The target was an HPt domain-containing protein from Sphingomonas.

Target sequence: MAEFEARMAVLRERFAVRARGDAGLVEAHARNGDRSALRDLCHALAGTAGMFGFSALGDAAGAVEDAVDEGVAEVQLQHLVTQLLAEVQRLPQGR

Starting antibody Fv, numbered sequentially along its heavy (H:) and light (L:) chains: VH: QVQLQQSGPELEKPGASVKISCKASGYDFLEYSMNWVKQSHGKSLEWIGLIFPLLGIISYNQKFRGKATLTVDKSSSTAYMDLLSLTSEDSAVYFCARQDIFLGDLDYWGSGTPVTVSS VL: DIELTQSPAIMSASPGEKVTMTCSASSSVSYIHWYQQKSGTSPKRWIYDTSNLASGVPGRFSGSGSGNSYSLTISSVEAEDDATYYCQQYNPLRATFGSGTKVEIK

Predicted starting complex, target first:
């Protein structure tokens, strides 16, 4: 129990570091209109976030992925990207 | 220091099975996934699958479903791969490699286990 | 599944030359890593997350790219760079290797 939770805490910190690094790529892909790259990165984020207890981030990433797949308008896509970036900012800072 | 020690060379007949091992040391075995990679002589690298011991997650390349089975022994920090129903096409060197499950880079590799299937 | 195509498959270079090889993906990928493999040995992580050099990798190596096109460059090759270089992509819980670029130093 305690050992499992300690390992999960380590992994959550590593996830947060990775996700903060990815935020710059999310912004760049969105800015460049590279919806395929944005979709793939959001798929990766959604796929791992929930495993480690970051369900809000996972849901936000999944929403961007779904929006790209559905071909939603740029205004809506930018709104979803902004929400995803906000969830990344809420991740633990690592200490 | 991180080390991945693989079991020695195998020589098998068609139709046999083989189990190869990868003993990990120098890190917390449960916090990284372990990947298996095939390299036939003179050929490129081919990803077989991964196992993440902490959460019991296993993922296979579709080409190797039914051919390869991945397991671990957590108490000995050892990963295993079983290859079933061997044919000459299974003759290759098989590597284990440690992976950060988030970034997916393979930062430490075993020395490889040669498997030769006689024709 | 994502396919990775590396170009060229084989190249020759003389010491001091600049070498560039490419890794093209069948669709956009976010994580690309590079491995060096010398004949008869295990691959070694060489460049990770597009552009970060692994520990001990000489500064003459660099990586770049985005979307579906990535490259590895050696600014001034040396004899010890004679090897095969593989790219690898990762989508959560799944990976693919490229076909490899063999660099021969003359």

The structures and binding effects described here are model predictions, and experiments might show something different.

The first step, H:F102A, likely made the Fv a tighter binder than the starting design. In CDR-H3, the phenylalanine had lain against L11, R14, F15, R18, T48 and F52 of the target (whose residues carry no prefix), while alanine kept only F52. Around it, however, H:Y32 gained a hydrogen bond to R14, H:I101 reached M51 and L:Y31 settled against R18, although L:P92 left T48. The ring may have been too bulky to let its neighbours seat properly. This variant became the reference, the best design so far and the basis for further replacements.

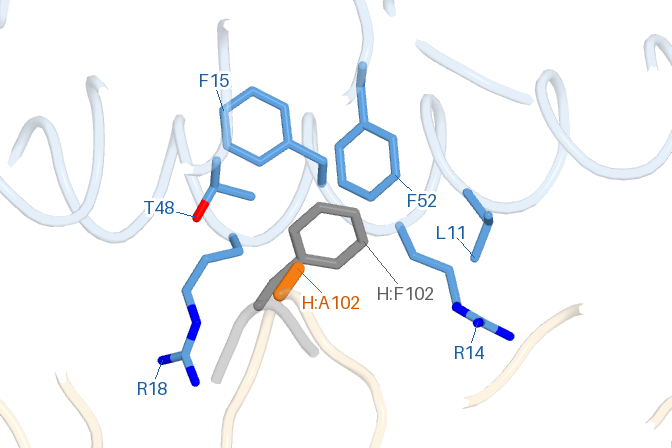
H:F102A beside target L11, R14, F15, R18, T48 and F52, with the old side chain gray, the new one orange and the target's residues blue. These views use one predicted model apiece and draw its polar contacts as dashes; the discussion ignores those that don't recur across predictions.

With H:E31D and H:D100N in place, the binder appeared in the model to fall far short of the reference. The shorter acid at H:31, in CDR-H1, formed a salt bridge with R7 but lost the backbone hydrogen bond to R14. In CDR-H3, neutral asparagine gave up the salt bridge to R14 and only grazed it. Both replacements thus loosened the hold on one arginine, a plausible cause, though their shares could not be separated.

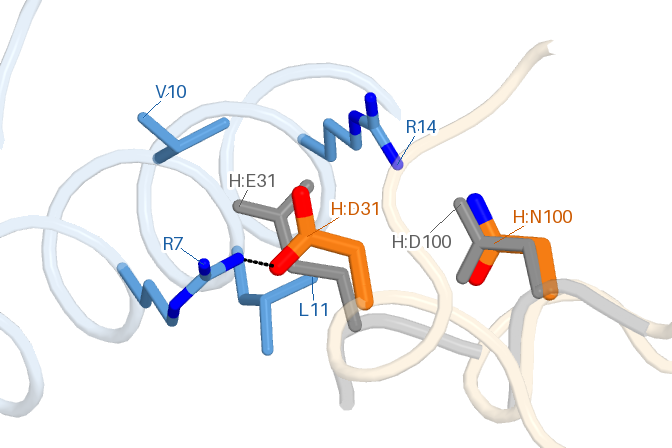
H:E31D and H:D100N with target R7, V10, L11 and R14.

Next came H:L30F, whose predicted binding was on par with that of the reference. Leucine and phenylalanine both rested against R7, and across the interface L:S28 lost its packing against S36. The arginine's aliphatic stem seemed to accept either hydrophobic partner, and the reference stayed as it was.

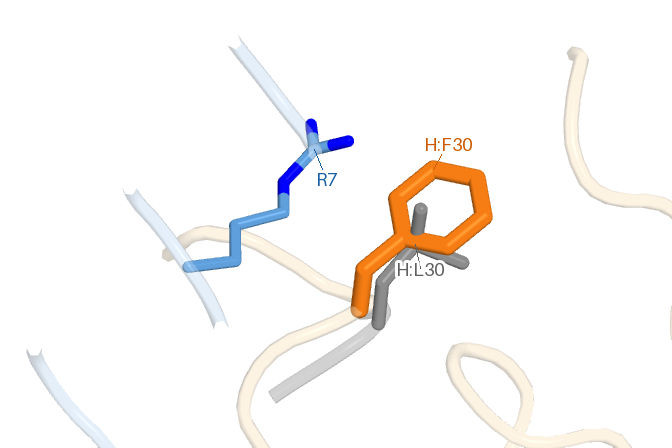
H:L30F next to target R7.

Making L:N91L would probably have compromised binding. This CDR-L3 asparagine had sat at the edge of contact with D40, H43 and A44, whereas leucine merely brushed L41, and the backbone hydrogen bond from H:E31 to R14 disappeared. A nonpolar side chain may suit the neighbourhood of D40 poorly, but such faint contacts explain little. The asparagine was kept.

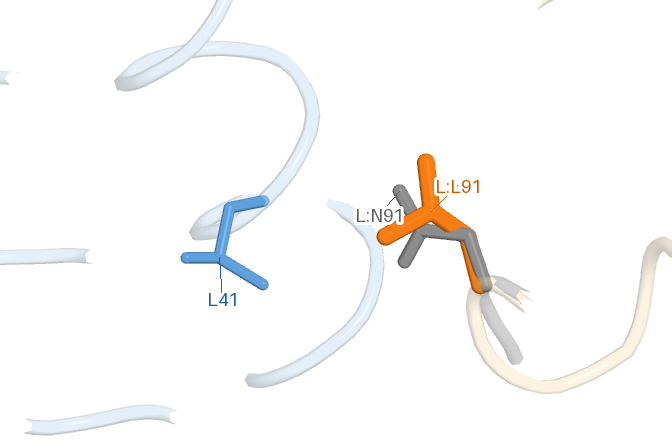
L:N91L near target L41, with the old binder overlaid on the new pose.

For H:I57T together with L:Y31F, the predicted result was a large loss relative to the reference. Threonine in CDR-H2 still touched M51, as isoleucine had. In CDR-L1, the tyrosine had hydrogen-bonded to R18 and D22 and leaned on R18 and L25; phenylalanine retained only the packing against R18. That arginine also lost its salt bridge with L:D49 and its packing with H:L103, while gaining a backbone hydrogen bond from H:A102. Removing the hydroxyl may have unsettled this polar cluster, although H:I57T could have contributed.

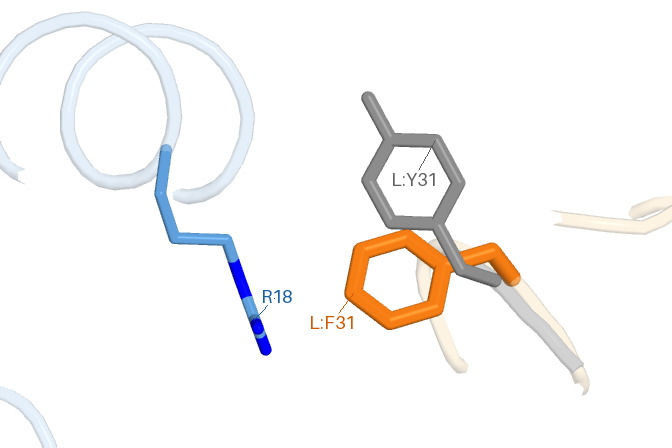
L:Y31F at target R18, with the old binder overlaid on the new pose.

On its own, L:Y31W likely made for a looser binder than the reference. Tryptophan lay against R18 and G21, but had neither the tyrosine's hydrogen bonds to R18 and D22 nor its contact with L25. A larger ring was apparently no substitute for a well-placed hydroxyl.

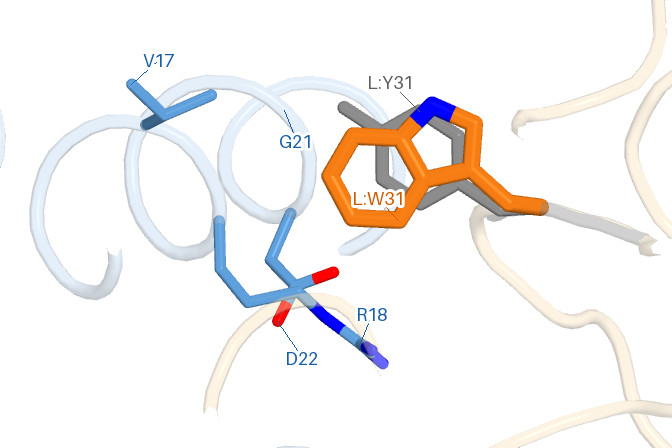
L:Y31W among target V17, R18, G21 and D22.

With H:L54A, the binder appeared to underperform the reference by a wide predicted margin. This CDR-H2 leucine had nestled among F4, R7 and M8 on the target's N-terminal helix. The variant could not be placed on the target with confidence, so its contacts were unknown. A methyl group was presumably too small to cover that hydrophobic patch.

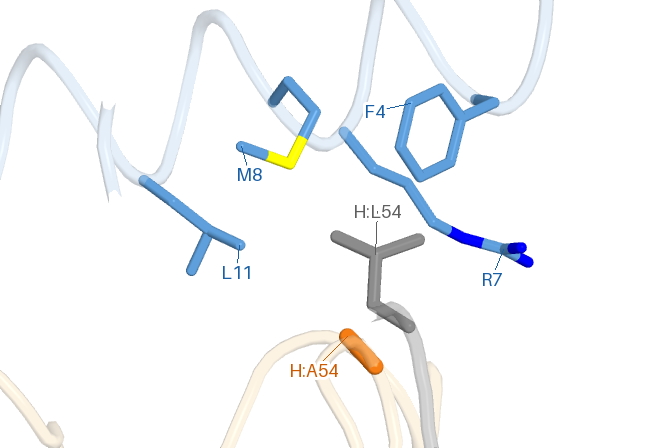
H:L54A with target F4, R7, M8 and L11.

The following step combined H:E31D with H:L54S, and computed binding was much weaker than that of the reference. Again no reliable pose emerged. The original residues had both touched R7, with H:E31 also bonding to R14 and H:L54 covering F4 and M8. Small, polar serine would be a poor partner for those last two, in line with the alanine result, but the effect of H:E31D remained unresolved.

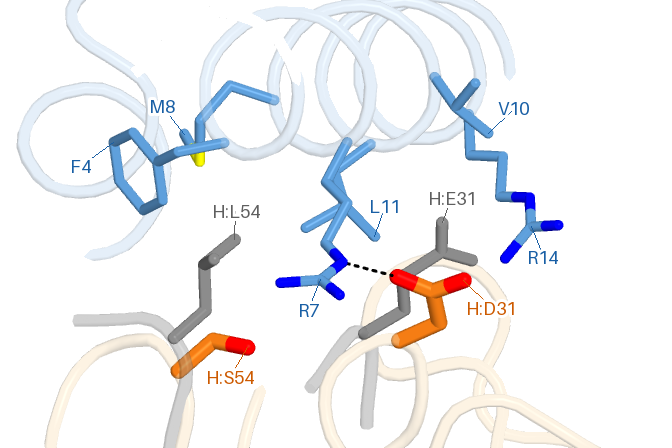
H:E31D and H:L54S with target F4, R7, M8, V10, L11 and R14.

At the adjacent position, H:L55V would probably have impaired binding severely. Leucine had reached F4, whereas the shorter, beta-branched valine made no consistent contact with the target. H:A102 picked up F15, but both H:E31 and H:Y32 lost hydrogen bonds to R14. Leucine's shape may have helped to seat the neighbouring CDR-H1 as well as its own loop.

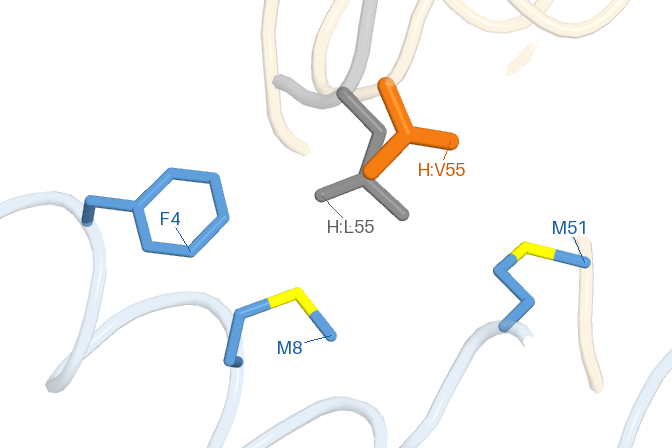
H:L55V with target F4, M8 and M51.

For L:V29E, the prediction was a steep loss against the reference. Valine and glutamate alike only skimmed D40, yet the replacement brought a negative charge close to that aspartate. Repulsion, or a distortion of CDR-L1, could account for the wider changes: L:S28 lost its packing against S36, H:F52 left L11, and H:E31 lost its backbone hydrogen bond to R14.

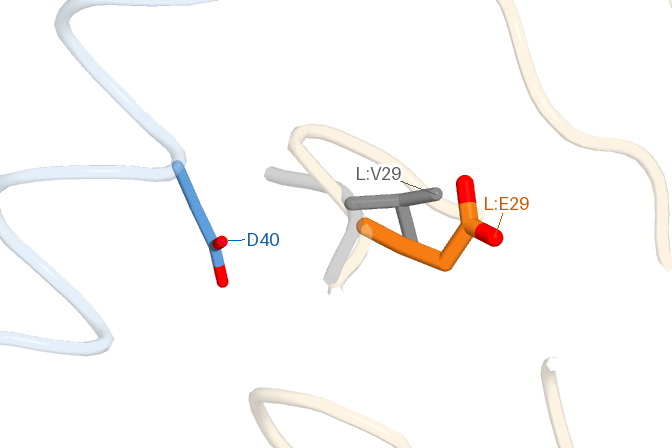
L:V29E near target D40, with the old binder overlaid on the new pose.

Together, L:P92I and L:L93I likely made the Fv a tighter binder than the reference. In CDR-L3, proline had touched A44, while isoleucine lay against H43 and G47, where the absence of a glycine side chain leaves room on the helix. L:I93 drew back from M51, but H:L55 gained contact with M51 and M8, and L:S30 formed a hydrogen bond to H29 of the target. The loop may have fitted the helix more closely, though neither replacement could be credited alone. Both were carried into the new reference.

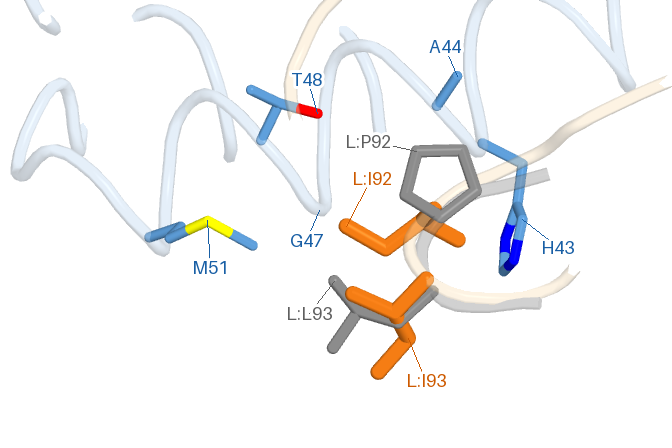
L:P92I and L:L93I along target H43, A44, G47, T48 and M51.

With L:S27Y added, the binder appeared in the model to outbind that reference. Serine in CDR-L1 had just grazed S36, and tyrosine was only marginally in touch with S36 and D40. Meanwhile H:L55 left M8, and L:S30 lost a backbone hydrogen bond to D40. These contacts did not explain the gain. The tyrosine was retained, and this design became the reference.

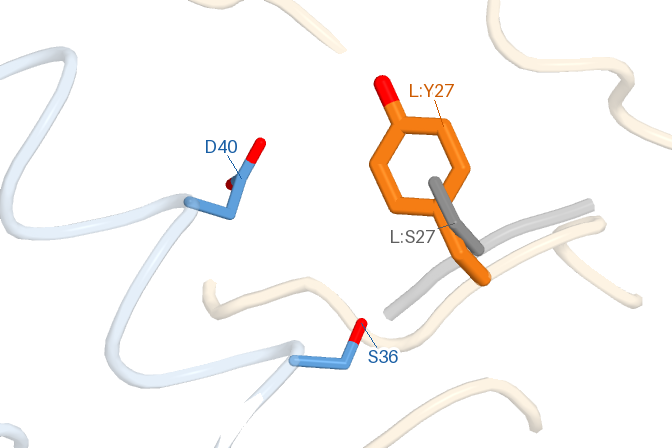
L:S27Y near target S36 and D40.

The next variant carried H:L55I and L:S28N, and its predicted binding was far weaker than that of the reference. The serine had hydrogen-bonded to D34, made a backbone hydrogen bond with S36 and fitted against S36 and A37. Asparagine traded all this for a backbone hydrogen bond with target H29, while isoleucine at H:55 exchanged F4 and M51 for M8 and F52. The Fv shifted on the target, breaking the bond between H:Y32 and R14. Either replacement could have been responsible.

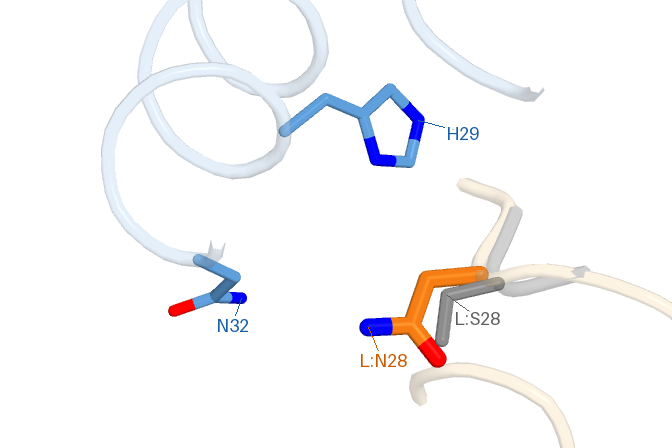
L:S28N with target H29 and N32, the old binder overlaid on the new pose.

Made alone, L:S28R would probably have been very damaging to binding. Arginine lay against target H29, abandoning D34, S36 and A37, and the binder again moved. H:E31 switched its salt bridge from R14 to R7, and H:Y32 lost its hydrogen bond to R14. This suggested that serine's snug fit near the D34 loop helped set the position of the whole Fv.

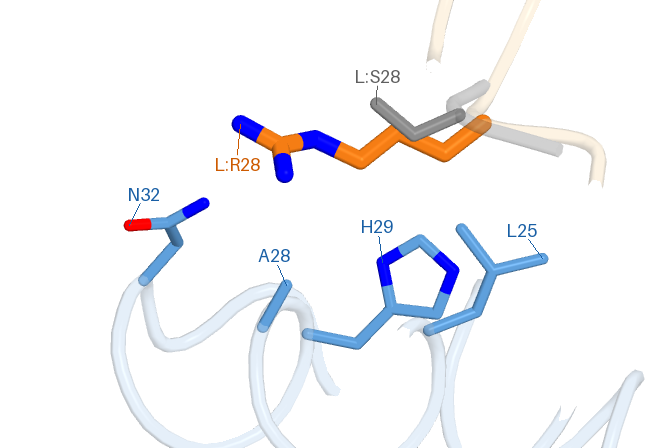
L:S28R with target L25, A28, H29 and N32, the old binder overlaid on the new pose.

Pairing L:S28R with L:D49N gave a large predicted loss relative to the reference. The arginine once more sat against target H29 in a displaced pose. In CDR-L2, the neutral amide gave up the aspartate's salt bridge to R18 and found no lasting partner, while H:L55 and H:I101 both left M51. Since L:S28R had been so costly by itself, the price of losing that salt bridge could not be judged.

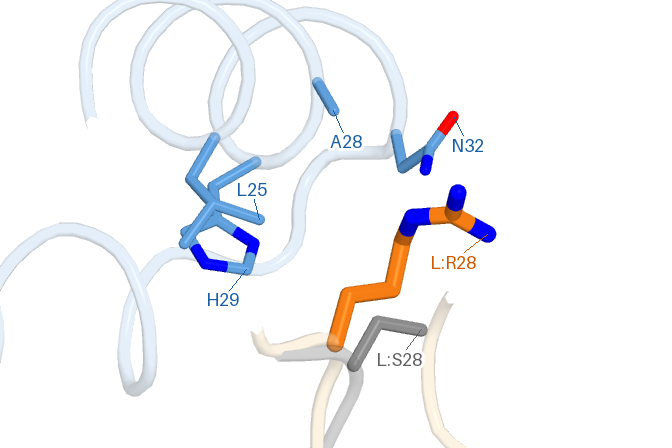
L:S28R with target L25, A28, H29 and N32, the old binder overlaid on the new pose.

L:Y31I likely made the Fv a much looser binder than the reference. Tyrosine had covered R18 and L25 and hydrogen-bonded to D22; isoleucine, with neither ring nor hydroxyl, scarcely reached R18. The binding geometry changed, and R14 lost both the H:E31 salt bridge and the H:Y32 hydrogen bond. Every replacement tried here had removed the contacts with D22 and L25, pointing to a need for tyrosine itself.

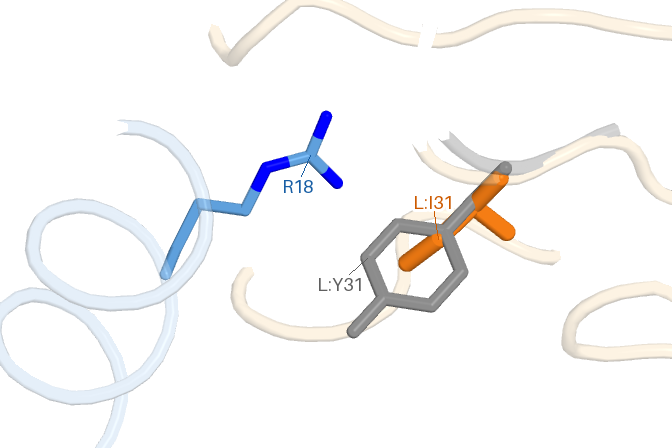
L:Y31I at target R18, with the old binder overlaid on the new pose.

The best design overall carried H:F102A, L:S27Y, L:P92I and L:L93I. It was predicted to bind far better than the start, with a confidently modelled interface.

Final sequence: VH: QVQLQQSGPELEKPGASVKISCKASGYDFLEYSMNWVKQSHGKSLEWIGLIFPLLGIISYNQKFRGKATLTVDKSSSTAYMDLLSLTSEDSAVYFCARQDIALGDLDYWGSGTPVTVSS VL: DIELTQSPAIMSASPGEKVTMTCSASYSVSYIHWYQQKSGTSPKRWIYDTSNLASGVPGRFSGSGSGNSYSLTISSVEAEDDATYYCQQYNIIRATFGSGTKVEIK

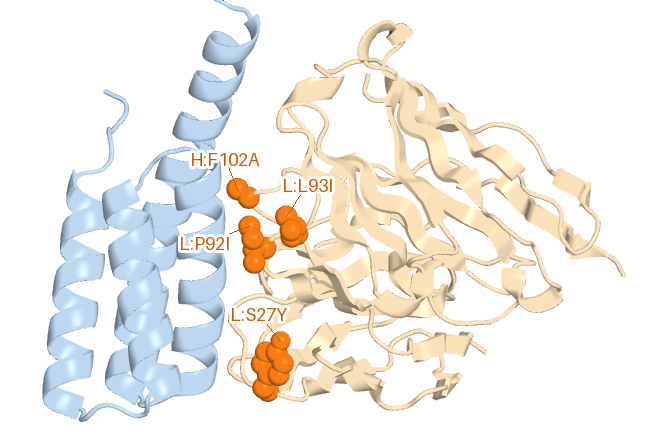
The final complex, with the target pale blue, the binder pale orange and the side chains that differ from the start as orange spheres.

On this target, the predictions favored acidic and hydrogen-bonding partners for the arginines: H:D28 at R7; H:E31, H:Y32 and H:D100 at R14; and L:D49 at R18, beside a tyrosine at L:31 that also reached D22 and L25. The hydrophobic surface of F4, M8, L11 and M51 was best served by leucines at H:54 and H:55, accompanied by H:F52, H:I57 and H:I101. A small residue was preferred at H:102, while H:30 accepted leucine or phenylalanine. On the light chain, the models favored serine at L:28 against D34, S36 and A37, asparagine at L:91, which ended up hydrogen-bonded to D40, the isoleucine pair at L:92 and L:93 and, for unclear reasons, tyrosine at L:27. They argued against shrinking H:54, beta-branching at H:55, enlarging L:28, replacing L:Y31, putting an acid at L:29 near D40, or stripping R14 of its polar partners.